The target is a plasmid-related protein from Pseudomonadota, with the sequence: METSATEKWLADKFKSPLLRMADLAEVLYRSEDGLRVSLYRDCELSQRLNAARVKIGRRVYFRIQDVARILDEGVQ

The starting nanobody (VHH), numbered sequentially along its chain, is: QLQLVESGGGLVQAGGSLRLSCTASGSTYDMGWFRQGPGKEREFVAYIFWSTGITYYADSVKGRFTISRDNAKNTLYLQMNSLKSEDTAVYYCAAISASNPVEFVWGKGTRVTVSS

Predicted structure:
Amino acid sequence: METSATEKWLADKFKSPLLRMADLAEVLYRSEDGLRVSLYRDCELSQRLNAARVKIGRRVYFRIQDVARILDEGVQ
Amino acid sequence: QLQLVESGGGLVQAGGSLRLSCTASGSTYDMGWFRQGPGKEREFVAYIFWSTGITYYADSVKGRFTISRDNAKNTLYLQMNSLKSEDTAVYYCAAISASNPVEFVWGKGTRVTVSS
């Protein structure tokens, strides 16, 4: 079992296996509103980020394992 | 649909141990334990990623709690050692369904009370 350096960094920084919208916005250097708009767009980045999305009640989170993969692999 | 059945909660003295179990009725991706103390919001306790088996713990429980999964029995465990009064909470098993990975499915919760 191997954890990427990016996944470990995310886990250490945010102290959670799941990023809140604000946490992901910080990682992507965007405002929270800007991130929310980006998730609405029909592009590869938004599709991958929405696939990482998990709802807990009314709140949206993103799995750090998927976010790390997106960051490490890049998007076209 | 996916159902989670928790067991193992109870009353225990500080310093004691408990083991929680959660049996899933079907295939799951990620699984985890969350808890809600009196007057508090539900918080992350321990989590295991499905594909890698990598585990994460809240800082407040690191070194004391161990999450594990028995794939043959489709059962998630939480071994809780060195229990403190602040661990008193309703503990919830959560899982991402393999058939619909958008939302967590939650168990009913099992109550853990740690007396001093």
């Amino acid at each position: 079992m191997e954890t990427s350096a990016t996944e470990k960094w995310l886990a250490d920084k945010f102290k959670s296996p799941l990023l809140r919208m604000a946490d992901l916005a910080e990682v992507l250097y965007r405002s929270e509103d800007g991130l929310r708009v980006s998730l609405y767009r029909d592009c590869e980045l938004s599709q991958r980020l929405n696939a990482a999305r998990v709802k807990i009640g009314r709140r949206v989170y993103f799995r750090i394992q998927d976010v790390a993969r997106i960051l490490d692999e890049g998007v076209q | 649909q996916l159902q989670l059945v928790e067991s193992g909660g109870g009353l225990v003295q500080a310093g004691g141990s408990l083991r929680l179990s959660c049996t899933a009725s079907g295939s799951t991706y990620d699984m985890g334990w969350f808890r809600q103390g009196p007057g508090k919001e539900r918080e992350f306790v321990a989590y295991i990623f499905w594909s890698t088996g990598i585990t994460y713990y809240a800082d407040s429980v690191k070194g004391r709690f161990t999450i594990s999964r028995d794939n043959a029995k489709n059962t998630l465990y939480l071994q809780m050692n060195s229990l403190k009064s602040e661990d008193t909470a309703v503990y919830y098993c959560a899982a991402i369904s393999a058939s619909n990975p958008v939302e967590f499915v939650w168990g009913k919760g099992t109550r853990v009370t740690v007396s001093s």

All effects on binding described here are estimated from computed structures, and neither the structures nor the effects have been tested by experiment.

The first mutant, D30N/F104Y, uses the starting nanobody as its template. Binder Asp30 forms a salt bridge with target Arg63, and binder Phe104 rests against target Leu18, Val54 and Ile56. Predicted binding is far weaker, and the mutant cannot be placed reliably on the target. Losing the charge or bringing a hydroxyl into a nonpolar patch could each be costly, but the two effects cannot be separated.

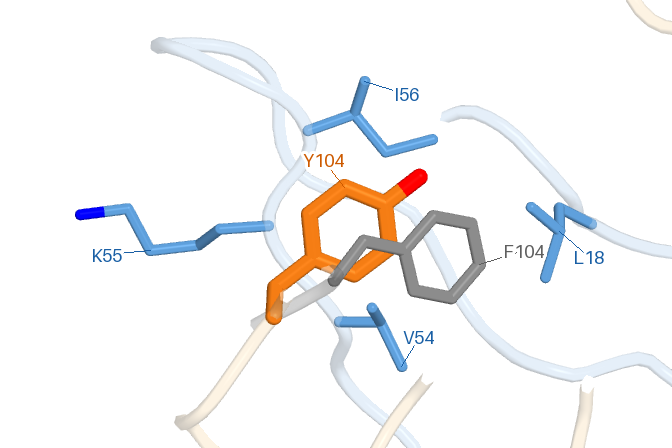
F104Y overlaid on the template's pose, with the old side chain in gray, the new one in orange and target Leu18, Val54, Lys55 and Ile56 in blue. The close-ups each come from a single predicted structure, whose polar contacts are dashed; the text counts only contacts that most of the models share.

F104I changes only the ring that covers target Leu18, Val54 and Ile56. The mutant ranks lower, and its binding mode is uncertain. Isoleucine is also hydrophobic, so the likely problem is shape: a short, β-branched side chain may fit this patch poorly.

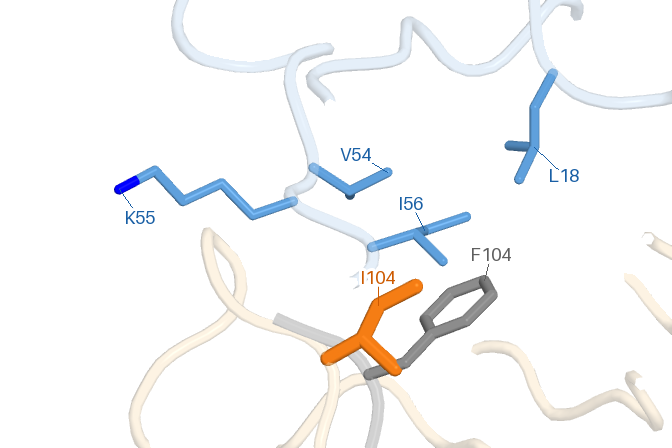
F104I beside target Leu18, Val54, Lys55 and Ile56.

E103Y replaces a binder glutamate that only grazes target Val54 and Lys55. The substitution is predicted to destabilize the complex, and no dependable pose emerges. Such faint contacts do not explain the loss, although the acid may offer a longer-range attraction to the lysine.

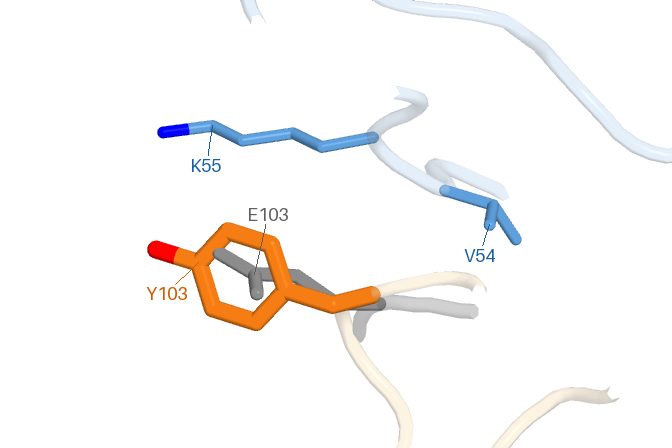
E103Y with target Val54 and Lys55.

G53F puts a large ring in place of binder Gly53, which has no persistent contact with the target. The ranking is essentially unchanged, and the template keeps its glycine. The phenylalanine finds no steady partner either. Elsewhere, binder Tyr47 loses its contact with target Leu18, and hydrogen bonds to target Gln65 and Lys55 disappear, without an evident net cost.

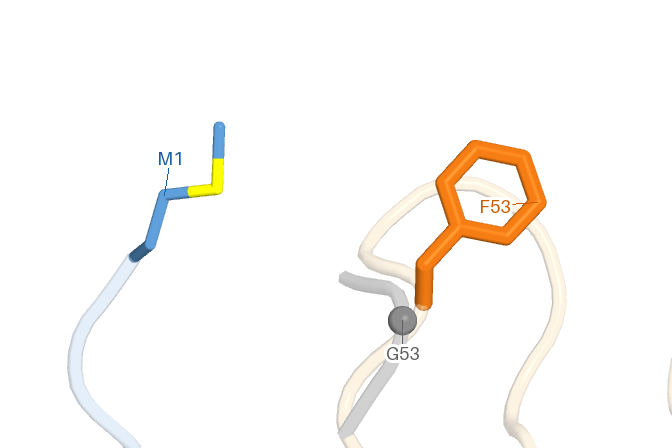
G53F with target Met1.

I96L/V102N alters two binder residues facing a target strand: Ile96 lies against target Val54, and Val102 makes a backbone-to-backbone hydrogen bond with target Lys55. The modelled interaction gets stronger, and this mutant becomes the template. Both contacts survive, while Asn102 adds a hydrogen bond to the backbone of target Arg53. An amide suits the exposed edge of a strand, and leucine may fit the valine better, but neither substitution can be credited alone.

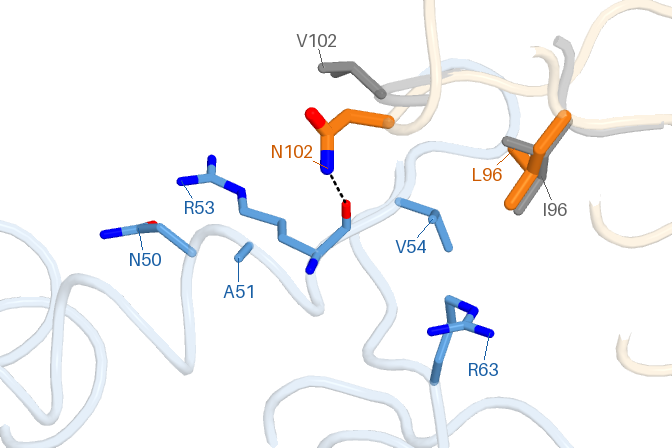
I96L/V102N with target Asn50, Ala51, Arg53, Val54 and Arg63.

In Y47R, arginine replaces the binder tyrosine that packs against target Pro17 and Leu18. This mutant ranks far lower and has no reliable placement. A plausible reason is that these nonpolar loop residues suit an aromatic face and offer nothing to compensate a partly buried charge.

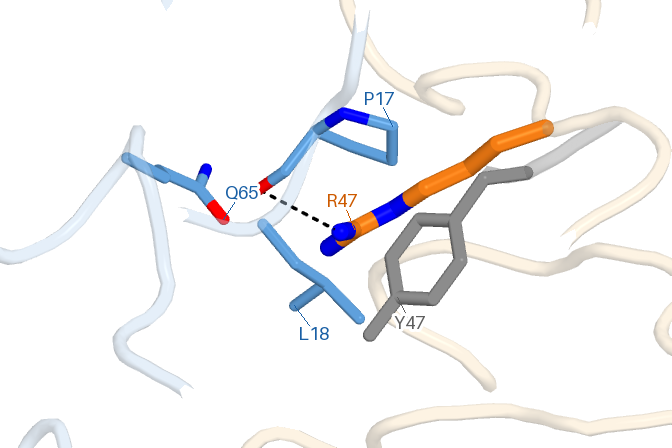
Y47R near target Pro17, Leu18 and Gln65.

T52L removes a binder threonine that touches target Met1 and hydrogen-bonds to target Gln65. Predicted binding stays about the same, so Thr52 is retained. The leucine merely brushes target Met1 and Glu2, while binder Ser51 now bonds to Gln65 through its backbone instead of its side chain. The loop appears to have alternative ways of engaging this glutamine.

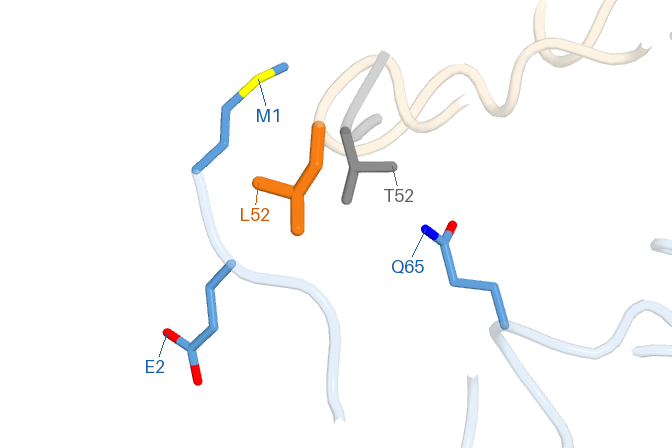
T52L with target Met1, Glu2 and Gln65.

N102S shortens the binder residue that hydrogen-bonds to the backbones of target Arg53 and Lys55. The mutant ranks level with the template, which keeps Asn102. Serine preserves the backbone pairing with Lys55 but loses the bond to Arg53, suggesting that the latter contributes little by itself.

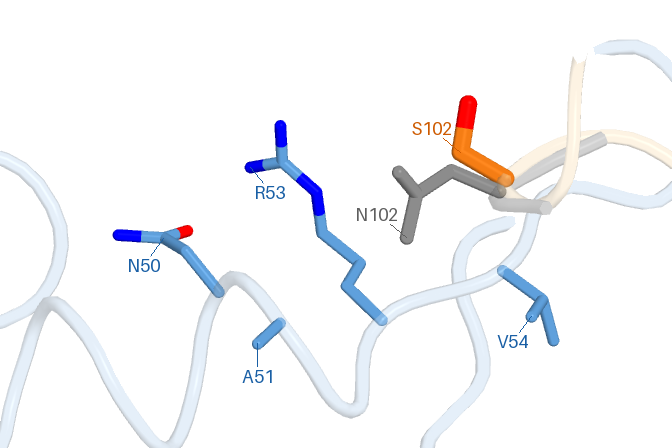
N102S beside target Asn50, Ala51, Arg53 and Val54.

Y47V/N102I changes both the binder ring on target Pro17 and Leu18 and the asparagine bonded to target Arg53 and Lys55. The pair is predicted to destabilize the complex severely, leaving no trustworthy pose. Valine has much less reach than tyrosine, and isoleucine cannot form side-chain hydrogen bonds. The earlier single substitutions make the missing ring the likelier cause, though this mutant does not isolate it.

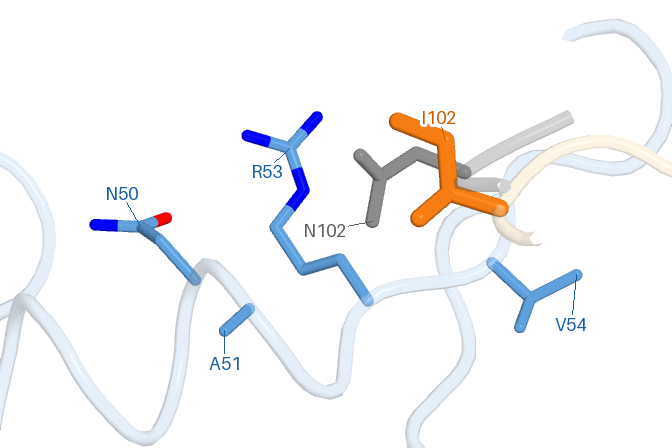
The N102I substitution with target Asn50, Ala51, Arg53 and Val54.

T52N/L96D replaces binder Thr52, which contacts target Met1 and Gln65, and binder Leu96, which leans on target Val54. The modelled interaction gets much weaker, and the new contacts cannot be assigned with confidence. Since position 52 tolerates leucine, suspicion falls mainly on the aspartate, whose charge would be costly to bury against valine. A contribution from Asn52 remains possible.

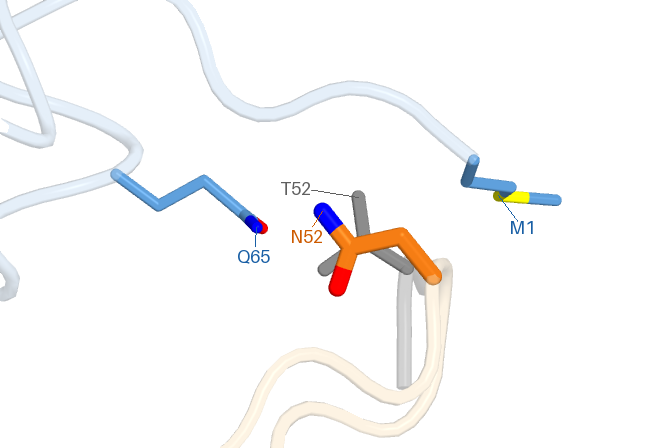
T52N overlaid on the template's pose, with target Met1 and Gln65.

W50L trims a binder tryptophan that makes no sustained contact with the target. Predicted binding is stronger, and the substitution is carried forward. Leu50 has no steady target partner either, so direct contacts do not account for the gain. A smaller side chain might help its binder neighbours Phe49 and Ser51 settle against the target, but this is conjecture.

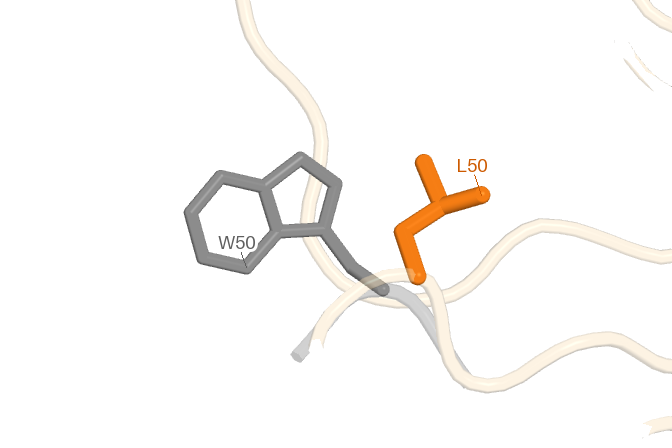
W50L, with no target residue close enough to be drawn.

F104L substitutes leucine for the binder ring lying across target Leu18, Val54 and Ile56. The ranking hardly moves, and Phe104 stays. Leucine gives up Leu18 but holds Val54 and Ile56 and gains a backbone hydrogen bond with target Lys55, against which binder Glu103 now packs. Meanwhile, binder Phe34 and Trp106 lose contact with Ile56, and the salt bridge from binder Glu41 to target Arg59 breaks. These changes may offset one another. The contrast with isoleucine, albeit on an earlier template, suggests that shape matters more here than aromaticity.

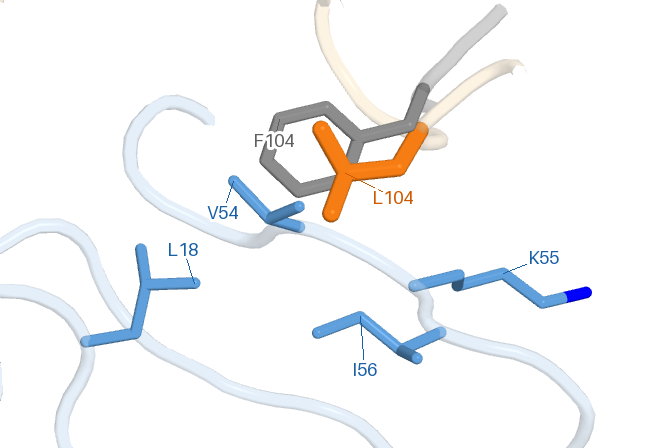
F104L against target Leu18, Val54, Lys55 and Ile56.

F49Y adds a hydroxyl to binder Phe49, which sits among target Pro17, Arg63, Ile64 and Gln65. The mutant ranks lower. Tyrosine hydrogen-bonds to the backbones of Pro17 and Ile64 but no longer packs against Ile64, and binder Tyr56 trades packing on target Glu7 for target Ser16. The new bonds probably fail to repay the cost of removing water from the hydroxyl and disturbing a close fit.

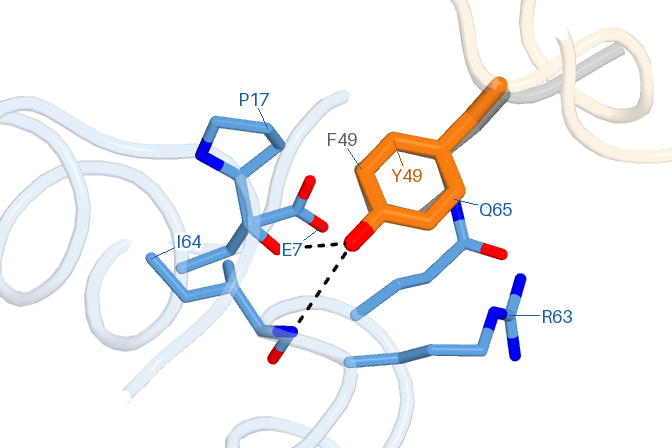
F49Y among target Glu7, Pro17, Arg63, Ile64 and Gln65.

Y56N replaces a binder tyrosine that hydrogen-bonds to target Glu7 and packs against that residue as well as target Ala11, Pro17 and Ile64. Predicted binding is much weaker. Asparagine reaches only Pro17, and binder Tyr47 loses target Leu18. The small amide evidently cannot span the helix and loop surfaces that the ring covers.

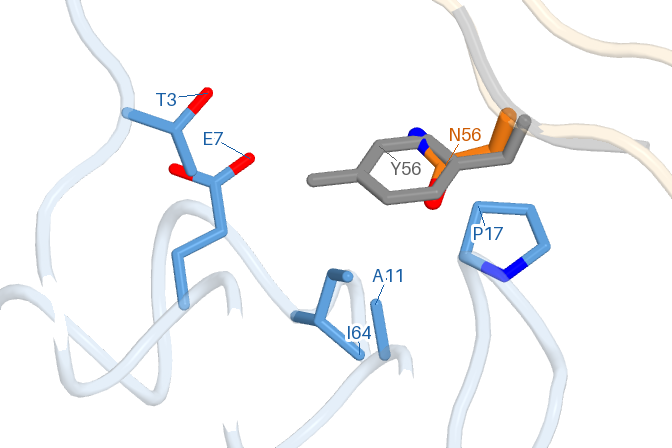
Y56N with target Thr3, Glu7, Ala11, Pro17 and Ile64.

I54Q exchanges the binder isoleucine resting on target Thr3 for glutamine. The substitution is predicted to stabilize the complex and joins the template. Gln54 still packs against Thr3 and now also hydrogen-bonds to it, although binder Tyr56 loses its contact with target Pro17. Glutamine seems to suit this partly polar site because its methylene groups preserve packing while its amide supplies a bonding partner.

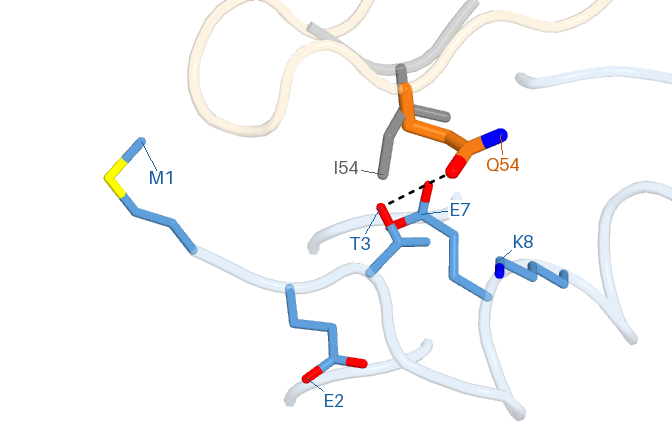
I54Q near target Met1, Glu2, Thr3, Glu7 and Lys8.

L96E introduces an acid where binder Leu96 meets target Val54. The mutant ranks far below the template. Glutamate leaves the valine to pack against target Arg63 and form a salt bridge with it, and binder Tyr47 parts from target Leu18. An extra ion pair with an arginine already engaged by binder Asp30 appears a poor exchange for nonpolar packing, in keeping with the mutant containing L96D.

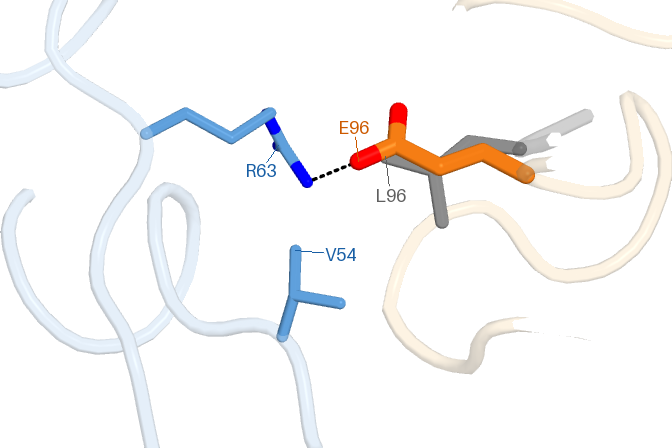
L96E with target Val54 and Arg63.

F49L/L96I replaces the binder ring surrounded by target Pro17, Arg63, Ile64 and Gln65, and returns the residue on target Val54 to isoleucine. The modelled interaction gets far weaker. Leu49 retains only Gln65, and Ile96 scarcely reaches Val54 or Arg63. Binder Asp30 swaps its salt bridge to Arg63 for a hydrogen bond to Gln65, amid other rearrangements. Because Ile96 is compatible with the starting interface, an underfilled site at position 49 is the more plausible cause, but the effects are not separated.

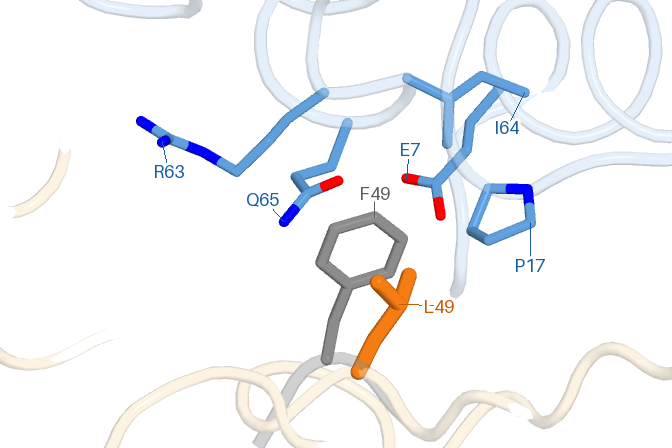
F49L among target Glu7, Pro17, Arg63, Ile64 and Gln65.

F49W/E103R enlarges the same ring at target Pro17 and Arg63 to Gln65, and reverses the charge of binder Glu103, which lightly touches target Lys55. Together they are predicted to destabilize the complex greatly. Tryptophan keeps the ring's partners and adds packing and a hydrogen bond with target Glu7, but Arg103 places a positive charge close to Lys55, and binder Tyr47 loses target Leu18. Charge repulsion, crowding by the larger ring or both may outweigh the added contacts.

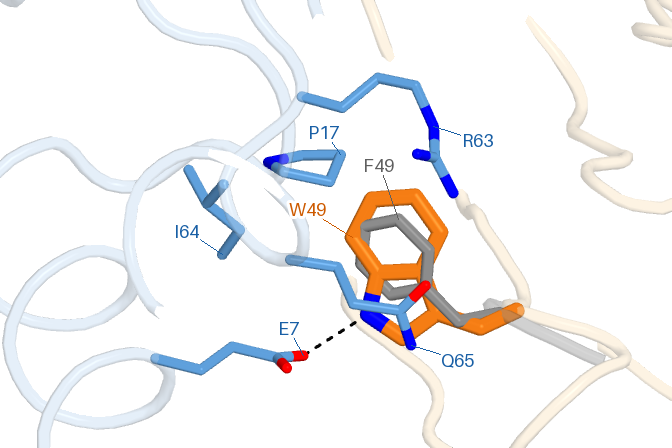
F49W with target Glu7, Pro17, Arg63, Ile64 and Gln65.

P101E replaces a binder proline in marginal contact with target Arg53 and Val54. Predicted binding is about the same, and the template keeps Pro101. Glutamate touches those residues just as lightly and forms no salt bridge with the arginine, which suggests a tolerant position at the rim of the interface.

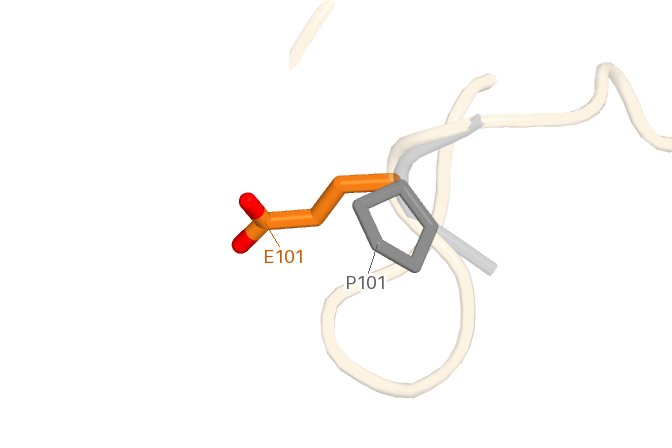
P101E, with no target residue near enough to be drawn.

The best design overall carries W50L/I54Q/I96L/V102N, ranks far higher than the starting nanobody and has a confidently predicted interface. Its sequence is: QLQLVESGGGLVQAGGSLRLSCTASGSTYDMGWFRQGPGKEREFVAYIFLSTGQTYYADSVKGRFTISRDNAKNTLYLQMNSLKSEDTAVYYCAALSASNPNEFVWGKGTRVTVSS

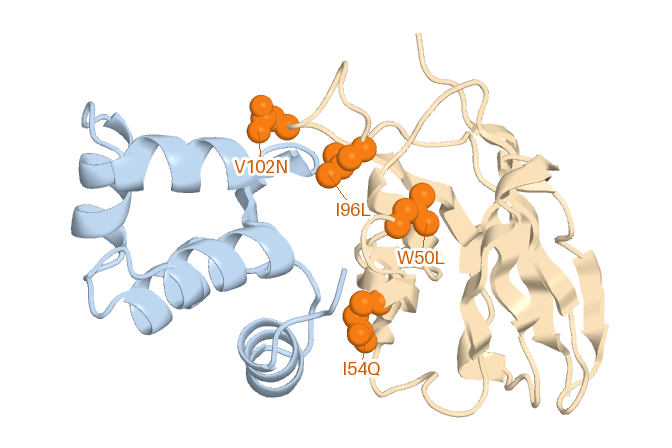
The whole final complex, with the target in pale blue, the binder in pale orange and the side chains that differ from the start as orange spheres.

Against this target, the predictions favor a binder that covers two largely nonpolar patches. Around target Pro17, Leu18 and Ile64, they favor aromatic binder residues: Tyr47, Phe49 without an added hydroxyl, and Tyr56, which also bonds to target Glu7. On the strand bearing target Val54 and Ile56, they favor hydrophobic residues of suitable shape, with leucine at binder position 96 and phenylalanine or leucine at 104.

Polar contacts border these patches. Glutamine is preferred to isoleucine at binder position 54, opposite target Thr3, and either asparagine or serine at binder position 102 supports backbone pairing with target Lys55. Binder Asp30, Glu41 and Asp59 meet target Arg63, Arg59 and Lys15, respectively, although no mutant isolates their value. Just outside the contact surface, leucine is favored over tryptophan at binder position 50.

The predictions disfavor shrinking the aromatic cluster, placing charges at binder positions 47 or 96, using isoleucine at 104, and replacing Glu103 with tyrosine or, less certainly, arginine. They also disfavor gaining a hydrogen bond or salt bridge at positions 49 or 96 at the expense of close nonpolar packing.